# Mutating a minibinder against poly(3-hydroxybutyrate) depolymerase

A tryptophan lies at the heart of this site on poly(3-hydroxybutyrate) depolymerase, on a strand whose backbone is available for pairing. Acidic residues surround it, and a helix carrying more of them runs alongside.

Target sequence: MSNIDIHAYHKLSHEEALNAADELSVDLADKFGINYGWEDEVIHFERPGVNGQIEVKDSELRIKANLGFMLMMLKQPIEQEIVRYLREHFGCEFEQV

Starting minibinder, 85 residues: EPPERLVYRVIVRDVRRFRRELRRRLRGRRRRIFFEHTPLPDGTVEIELYRAGRGPPRVREIDLPDDEFSEEQRRRIEEMVEELQ

Predicted starting complex, target first:
């Protein structure tokens, strides 16, 4: 089972960070066909073979997802898009890996 | 009688403002609300909002064509949030 666990560090206000998480979820929905939904201030991703969430914290967005066997080939593309999108549009920084 | 599945279709120009208004009103609420976005040729975006569920769809519409939301439009958004819970 493949896991995504990305820490995107930000200097955004809480409201801006919530907006960033929402815009990322739209981008992922558009590019990977992943439905998303909001529960309180947490974004959940759901489709067959994907279970994940985005949490908005004081100085980071944490994106966690579990990918089923049939979608393992999407792990790297999804990770790359998350990093690209948040870096380009919201100036987020990431730990090396 | 199967329960109807409420679906809101929102036509909005300022998507970022709409999502901010919506997120503010969803704070502290436990029901997941799903979204589907469809850009339209006139620069607006159609957003469908719904809960998970089965049953015949009951569609309601909200038009938010302006850059700012009136008090009536904000009240419509609040009503939508309440009905989707």
């Amino acid at each position: 089972m493949s896991n995504i666990d990305i820490h995107a560090y930000h200097k955004l206000s809480h409201e801006e960070a919530l907006n960033a998480a929402d815009e990322l979820s739209v981008d992922l929905a558009d590019k990977f066909g992943i439905n998303y939904g909001w529960e309180d201030e947490v974004i959940h991703f759901e489709r067959p073979g994907v279970n994940g969430q985005i949490e908005v914290k004081d100085s980071e967005l944490r994106i966690k997802a579990n990918l089923g066997f049939m979608l393992m080939m999407l792990k790297q593309p999804i990770e790359q898009e998350i990093v690209r999108y948040l870096r380009e549009h919201f100036g987020c920084e990431f730990e090396q890996v | 009688e199967p329960p109807e599945r409420l679906v809101y279709r929102v036509i909005v120009r300022d998507v970022r403002r709409f999502r901010r208004e919506l997120r503010r009103r969803l704070r502290g609420r436990r029901r997941r609300i799903f979204f589907e976005h469809t850009p339209l040729p006139d620069g607006t975006v159609e957003i469908e909002l719904y809960r998970a569920g089965r049953g015949p769809p009951r569609v309601r519409e909200i038009d938010l064509p302006d850059d700012e939301f009136s008090e009536e439009q904000r009240r419509r958004i609040e009503e939508m949030v309440e009905e989707l819970q």

That tryptophan is target W38. The binder's second strand pairs with the target through backbone hydrogen bonds, from I33 to target W38 and from F35 to target Y36. Arginines on the binder's first helix and the following loop form salt bridges with the surrounding acids.

Each step applies mutations to the best design so far, called the template. All structures and outcomes here come from computation, and none has been measured.

## Step 1: L26A, R32P and H37M

With L26A, R32P and H37M, the design ranks lower, so the template stays. In the template, binder R32 forms salt bridges with target E39 and E46, while L26 grazes target W38 and H37 grazes target V26. Proline removes a charge and alanine removes hydrophobic bulk, but the variant cannot be placed reliably, leaving the cause open.

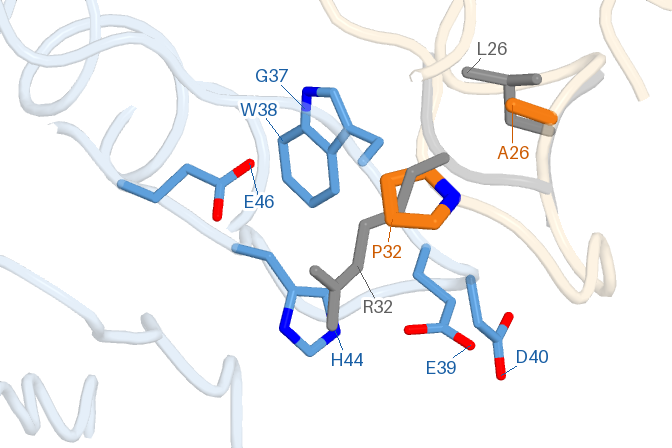
Binder R32P and L26A near target W38, E39, H44 and E46, with old side chains gray, new ones orange and target residues blue. In every panel, a dashed line is a polar contact in that particular model; some don't hold up in repeat predictions, and the text doesn't count them.

## Step 2: L22F, R31E and E36F

L22F, R31E and E36F leave the ranking about the same and are not kept. Binder L22 has no lasting target contact, R31 only brushes target W38 and E39, and E36 brushes target N35. Such marginal roles may explain the indifference, although the variant's binding geometry is uncertain.

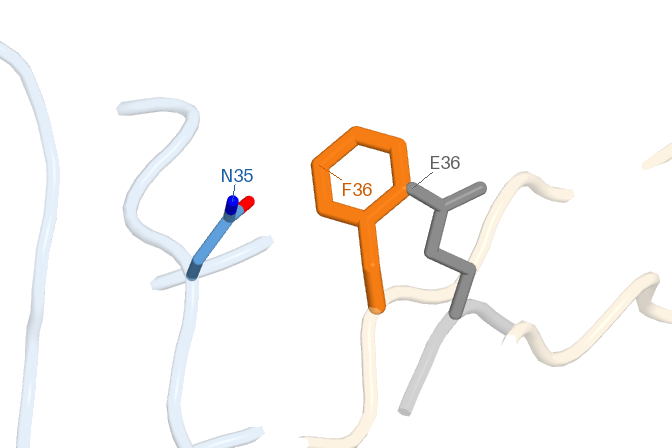
Binder E36F beside target N35.

## Step 3: R23Y and L26Y

The modelled interface deteriorates with R23Y and L26Y, and both are dropped. Binder R23 rests against target L18 and W38, a reminder that arginine can pack as well as carry charge. Rigid aromatic rings on neighbouring helical turns may fit poorly here, but there is no dependable structure to confirm it.

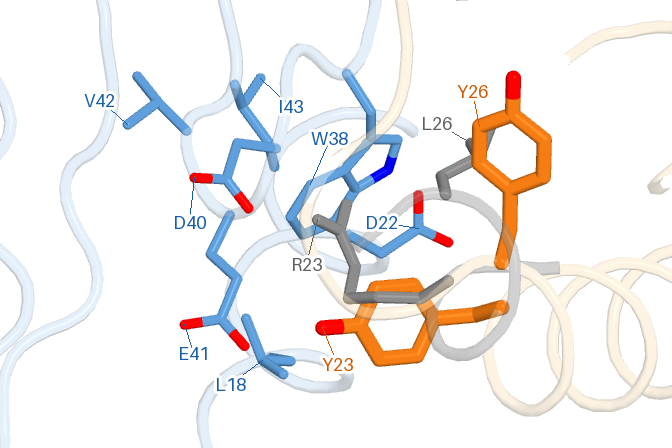
Binder R23Y and L26Y with target L18, D22, W38 and D40.

## Step 4: R30S, F35M and P56R

The design carrying R30S, F35M and P56R is predicted to bind more tightly and becomes the template. Binder M35 keeps the backbone bond to target Y36 and the packing on Y36 and W38, but gives up contact with target G37. Binder S30, like the arginine before it, only skims target E39, and position 56 still has no steady contact.

Elsewhere, binder R23 gains a salt bridge with target D22. Flexible methionine may let the neighbouring helix settle differently, though none of these mutations is tested alone.

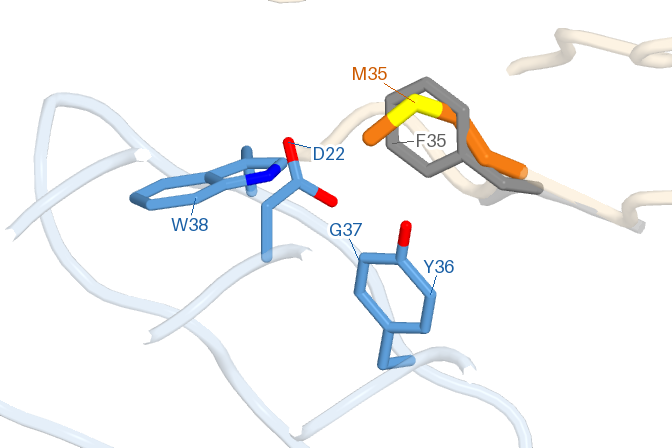
Binder F35M with target D22, Y36, G37 and W38.

## Step 5: L26A and R60E

L26A paired with R60E ranks lower and is discarded. Binder L26 makes only glancing contact with target W38 and D40, R60 makes no steady contact, and the variant's placement is unresolved. Leucine may support the binder's own helix and loop, although the charge reversal at position 60 could also be unfavorable against an acidic target.

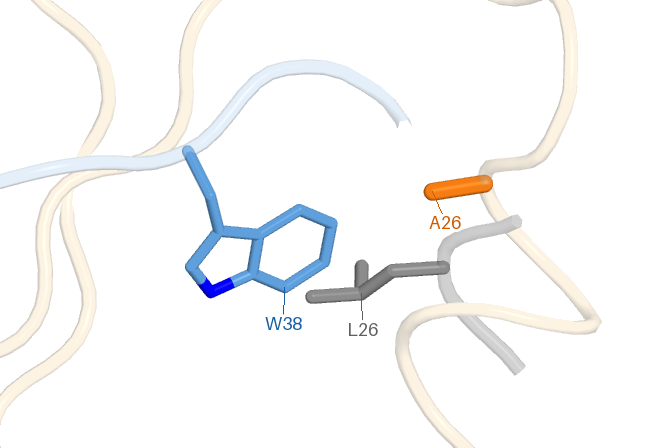
Binder L26A beside target W38.

## Step 6: R19W and G28S

After R19W and G28S, predicted binding is far weaker, and the template is unchanged. Binder R19 lies against target D22 and forms a salt bridge with target E23, which tryptophan cannot do. Binder G28 makes a backbone hydrogen bond to target D40, perhaps using a loop shape that suits glycine. Without a trustworthy pose, both explanations remain inferences.

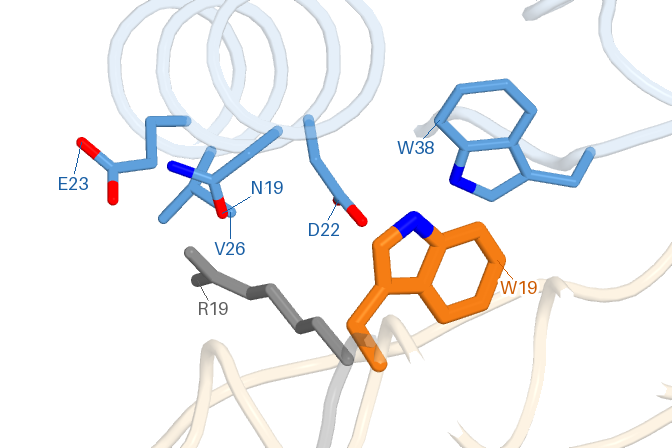
Binder R19W, overlaid on the template's pose, near target N19, D22, E23 and V26.

## Step 7: L26A, R32P and A52R

Combining L26A, R32P and A52R lowers the ranking, so none is adopted. Proline cannot preserve binder R32's salt bridges to target E39 and E46. Binder A52 has no stable contact, and the model is too uncertain to show what arginine does there. L26A is shared with steps 1 and 5, making it a suspect.

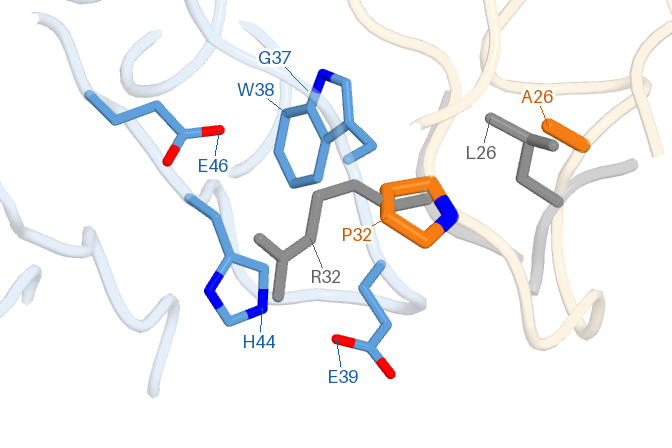
Binder R32P and L26A with target W38, E39, H44 and E46.

## Step 8: R19Y, R23N and M35N

R19Y, R23N and M35N make the modelled interface deteriorate sharply and are rejected. In the template, binder R19 pairs with target E23, R23 pairs with target E15 and D22, and both R23 and M35 lean on target W38. The variant has no reliable placement, but its neutral replacements cannot form those salt bridges, and short, polar asparagines probably cover the tryptophan poorly.

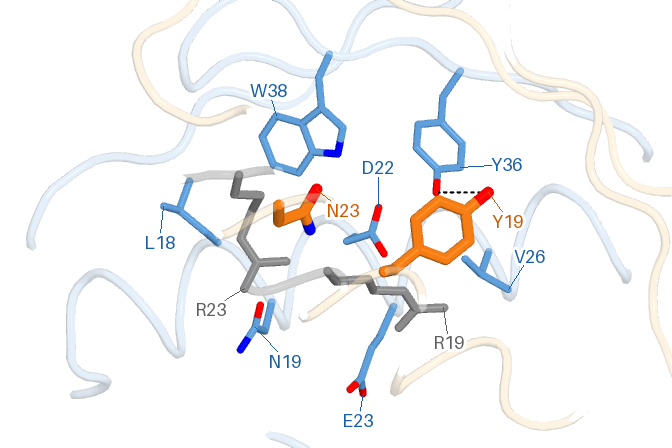
Binder R23N and R19Y near target L18, D22, E23 and W38.

## Step 9: R16L and R27V

With R16L and R27V, the design is predicted to bind more weakly and is set aside. Binder R16 forms a salt bridge with target E23, while R27 links to target E15 and E41. The new contacts are unknown, but hydrophobic replacements plausibly cost attraction at both ends of the binder's helix.

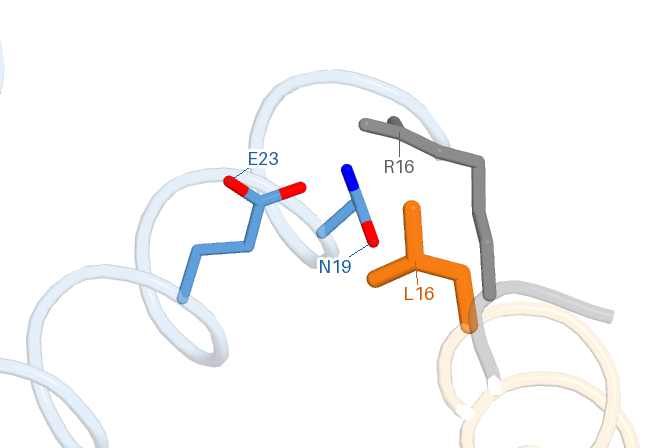
Binder R16L with target N19 and E23.

## Step 10: V12R, I33V and M35F

V12R, I33V and M35F rank far lower, leaving the template in place. Binder I33 and M35 supply the strand pairing with target W38 and Y36, whereas V12 has no steady target contact. The variant cannot be positioned with confidence. Since phenylalanine supports pairing in the starting design, one possibility is that a charge at position 12 disturbs the binder's fold.

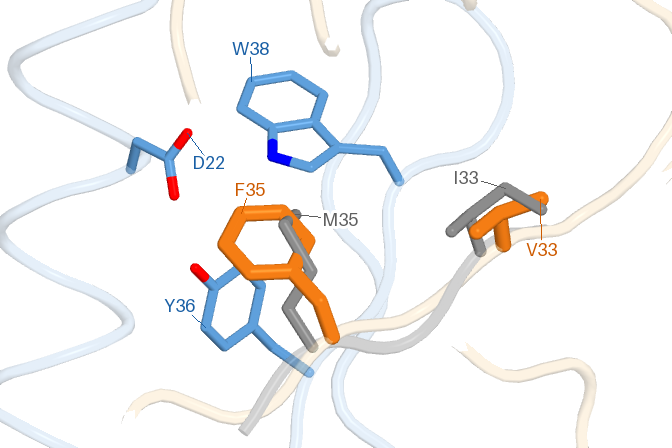
Binder M35F and I33V, overlaid on the template's pose, with target D22, Y36 and W38.

## Step 11: E36D and A52R

The modelled interface improves with E36D and A52R, and both enter the template. Binder R52 reaches from its loop to form a salt bridge with target E46, where alanine had no steady contact. Binder D36 merely brushes target N35, as glutamate did. The new charge pair is the likelier explanation, though the mutations are not separated.

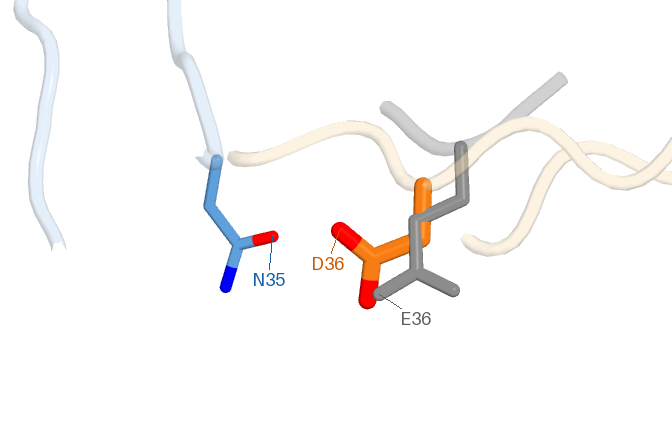
Binder E36D beside target N35.

## Step 12: L64M, D66E and D67E

L64M, D66E and D67E rank lower and are not retained. None of these binder positions engages the target before or after. Elsewhere, binder R16 trades packing on target N19 for a salt bridge with E23, while binder R20 loses contact with target E15 and R23 loses its bridge to target D22. The contacts do not explain how these conservative mutations cause the shift.

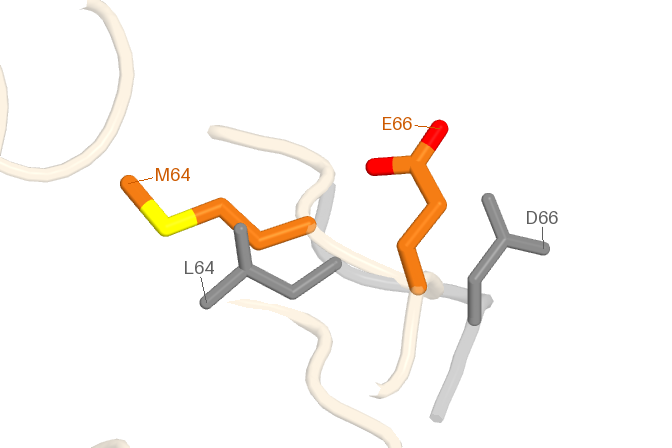
Binder L64M and D66E, with no target residue near enough to draw.

## Step 13: R20F, R32Q and F34Y

The variant with R20F, R32Q and F34Y is predicted to bind much more weakly, so the template holds. Binder R20 touches target E15, R32 pairs with target E39 and E46, and F34 lies over target Y36, G37 and E46. Lost positive charge or a poorly accommodated tyrosine hydroxyl could be responsible, but no convincing pose emerges to distinguish them.

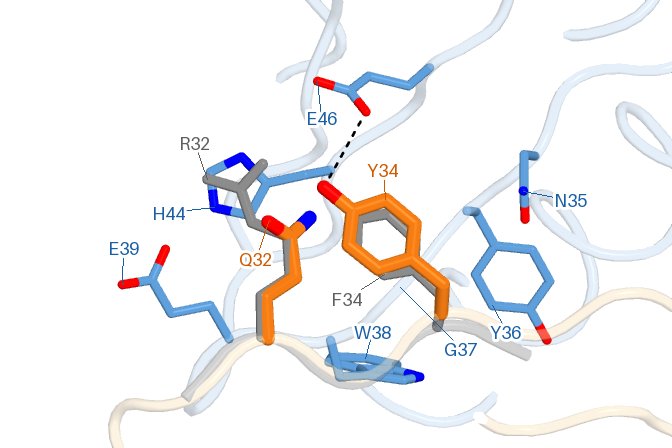
Binder R32Q and F34Y with target Y36, G37, E39, H44 and E46.

## Step 14: V15A, R32P and I33V

V15A, R32P and I33V rank higher and are carried forward. Binder P32 rests on target E39, giving up arginine's salt bridges and its packing on target G37 and H44. Binder V33 keeps the backbone bond to target W38, and position 15 stays out of contact. Along the helix, binder R16 moves from target N19 to E23, and R19 shifts its packing from target D22 to V26.

Proline may stiffen the approach to the strand while binder R52 pairs with target E46. R32P and I33V both appear in earlier, lower-ranking variants, so a group's result need not apply to each member.

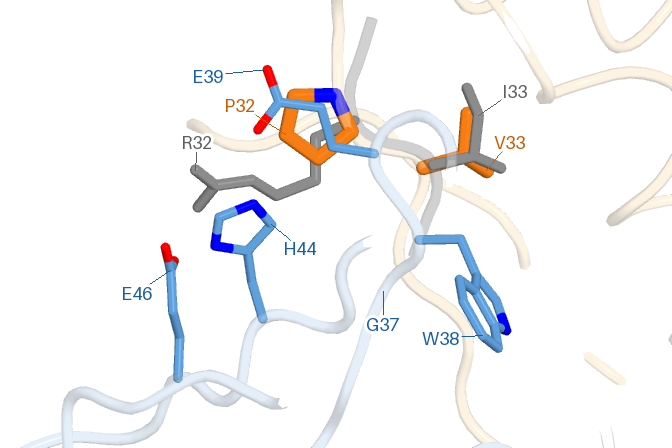
Binder R32P and I33V with target G37, W38, E39, H44 and E46.

## Step 15: R16Y, R27F and G28S

With R16Y, R27F and G28S, the modelled interface deteriorates severely, and the mutations are dropped. Aromatic rings cannot replace the salt bridges from binder R16 to target E23 or from R27 to target E15 and E41. The variant's geometry is unresolved, but G28S again accompanies a large decline, consistent with a need for glycine near target D40.

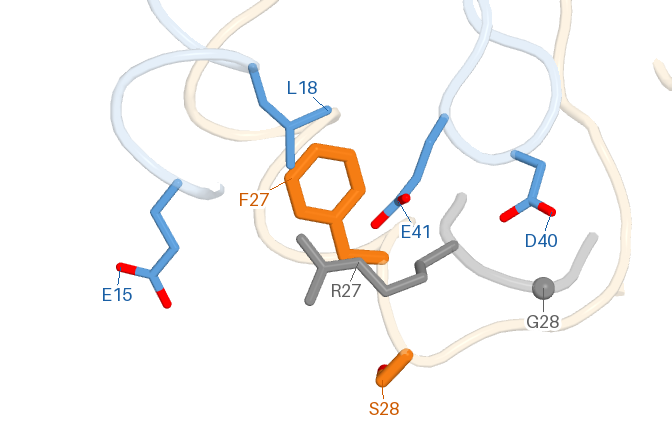
Binder R27F and G28S near target E15, L18, D40 and E41.

## Step 16: R27Y, D36Q and R52N

Predicted binding weakens with R27Y, D36Q and R52N, so the template stands. Binder Y27 packs against target D40 and E41 but loses arginine's salt bridges, and N52 hardly reaches target E46. Binder Q36 preserves the contact with target N35.

Binder V33 also loses its backbone bond to target W38. New salt bridges from binder R23 and R24 to target E15 apparently do not make up for these losses.

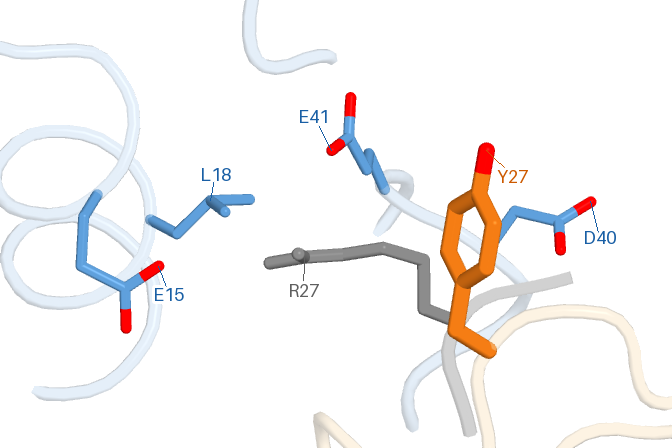
Binder R27Y with target E15, L18, D40 and E41.

## Step 17: R29Q, D36E and Y50L

R29Q, D36E and Y50L rank far lower and are discarded. Binder L50 loses tyrosine's hydrogen bond to target N35, while E36 gains one to the same residue. Binder Q29, like arginine, only grazes the target around E39 and D40. These modest contact changes do not account for so large a decline, which may involve reduced positive charge or altered packing within the binder.

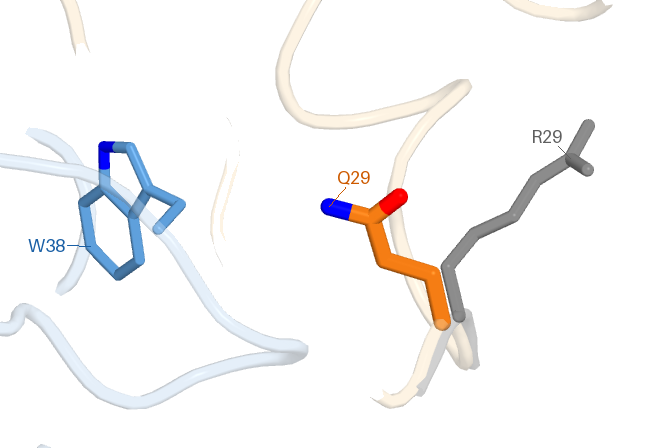
Binder R29Q beside target W38.

## Step 18: H37M and D67E

With H37M and D67E, the design is predicted to bind more tightly and becomes the template. Binder H37 only skims target V26 and Y36, whereas M37 packs against that valine. Position 67 stays clear of the target. A flexible hydrophobic side chain meeting a nonpolar residue is a plausible source of the gain, although H37M is never isolated and does not rescue the combination in step 1.

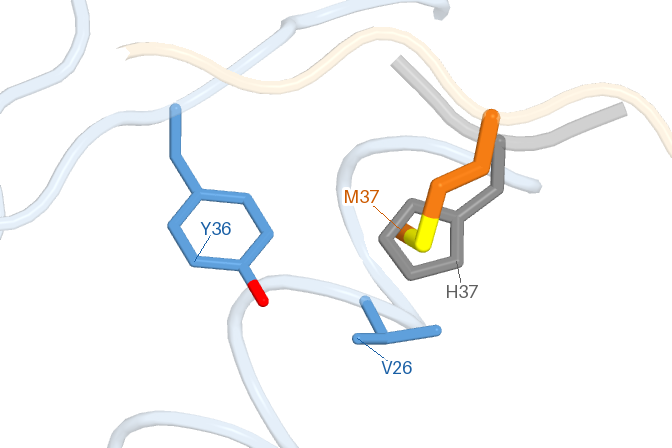
Binder H37M with target V26 and Y36.

## The resulting design

The design from step 18 is the overall best and ranks far higher than the start, with a confidently modelled interface. It carries V15A, R30S, R32P, I33V, F35M, E36D, H37M, A52R, P56R and D67E.

Final sequence: EPPERLVYRVIVRDARRFRRELRRRLRGRSRPVFMDMTPLPDGTVEIELYRRGRGRPRVREIDLPDEEFSEEQRRRIEEMVEELQ

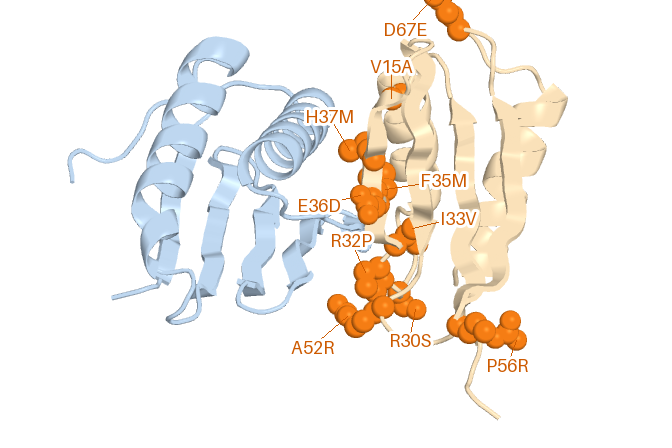
The whole final complex, with the target pale blue, the binder pale orange and side chains that differ from the start as orange spheres.

## What this target wants from a binder

The predictions favor a binder strand whose backbone pairs with target W38 and Y36, here through V33 and M35. Nonpolar side chains accompany that pairing: binder F34 covers target Y36, G37, H44 and E46, and M37 meets target V26. Proline is accommodated at binder position 32, as is aspartate at position 36 beside target N35.

Around the strand, the predictions favor long, positive side chains. Binder R16 and R19 serve the acidic patch at target D22 and E23, R23 pairs with target E15 while packing on L18 and W38, R27 spans target E15 and E41, and R52 reaches target E46.

The models disfavor combinations that replace those arginines with aromatic, aliphatic or neutral polar residues. They also support keeping binder G28 at target D40 and, more tentatively, L26, V12 and Y50, which may matter to the fold. Because every step changes several residues, these preferences are firmer as a pattern than at any single position.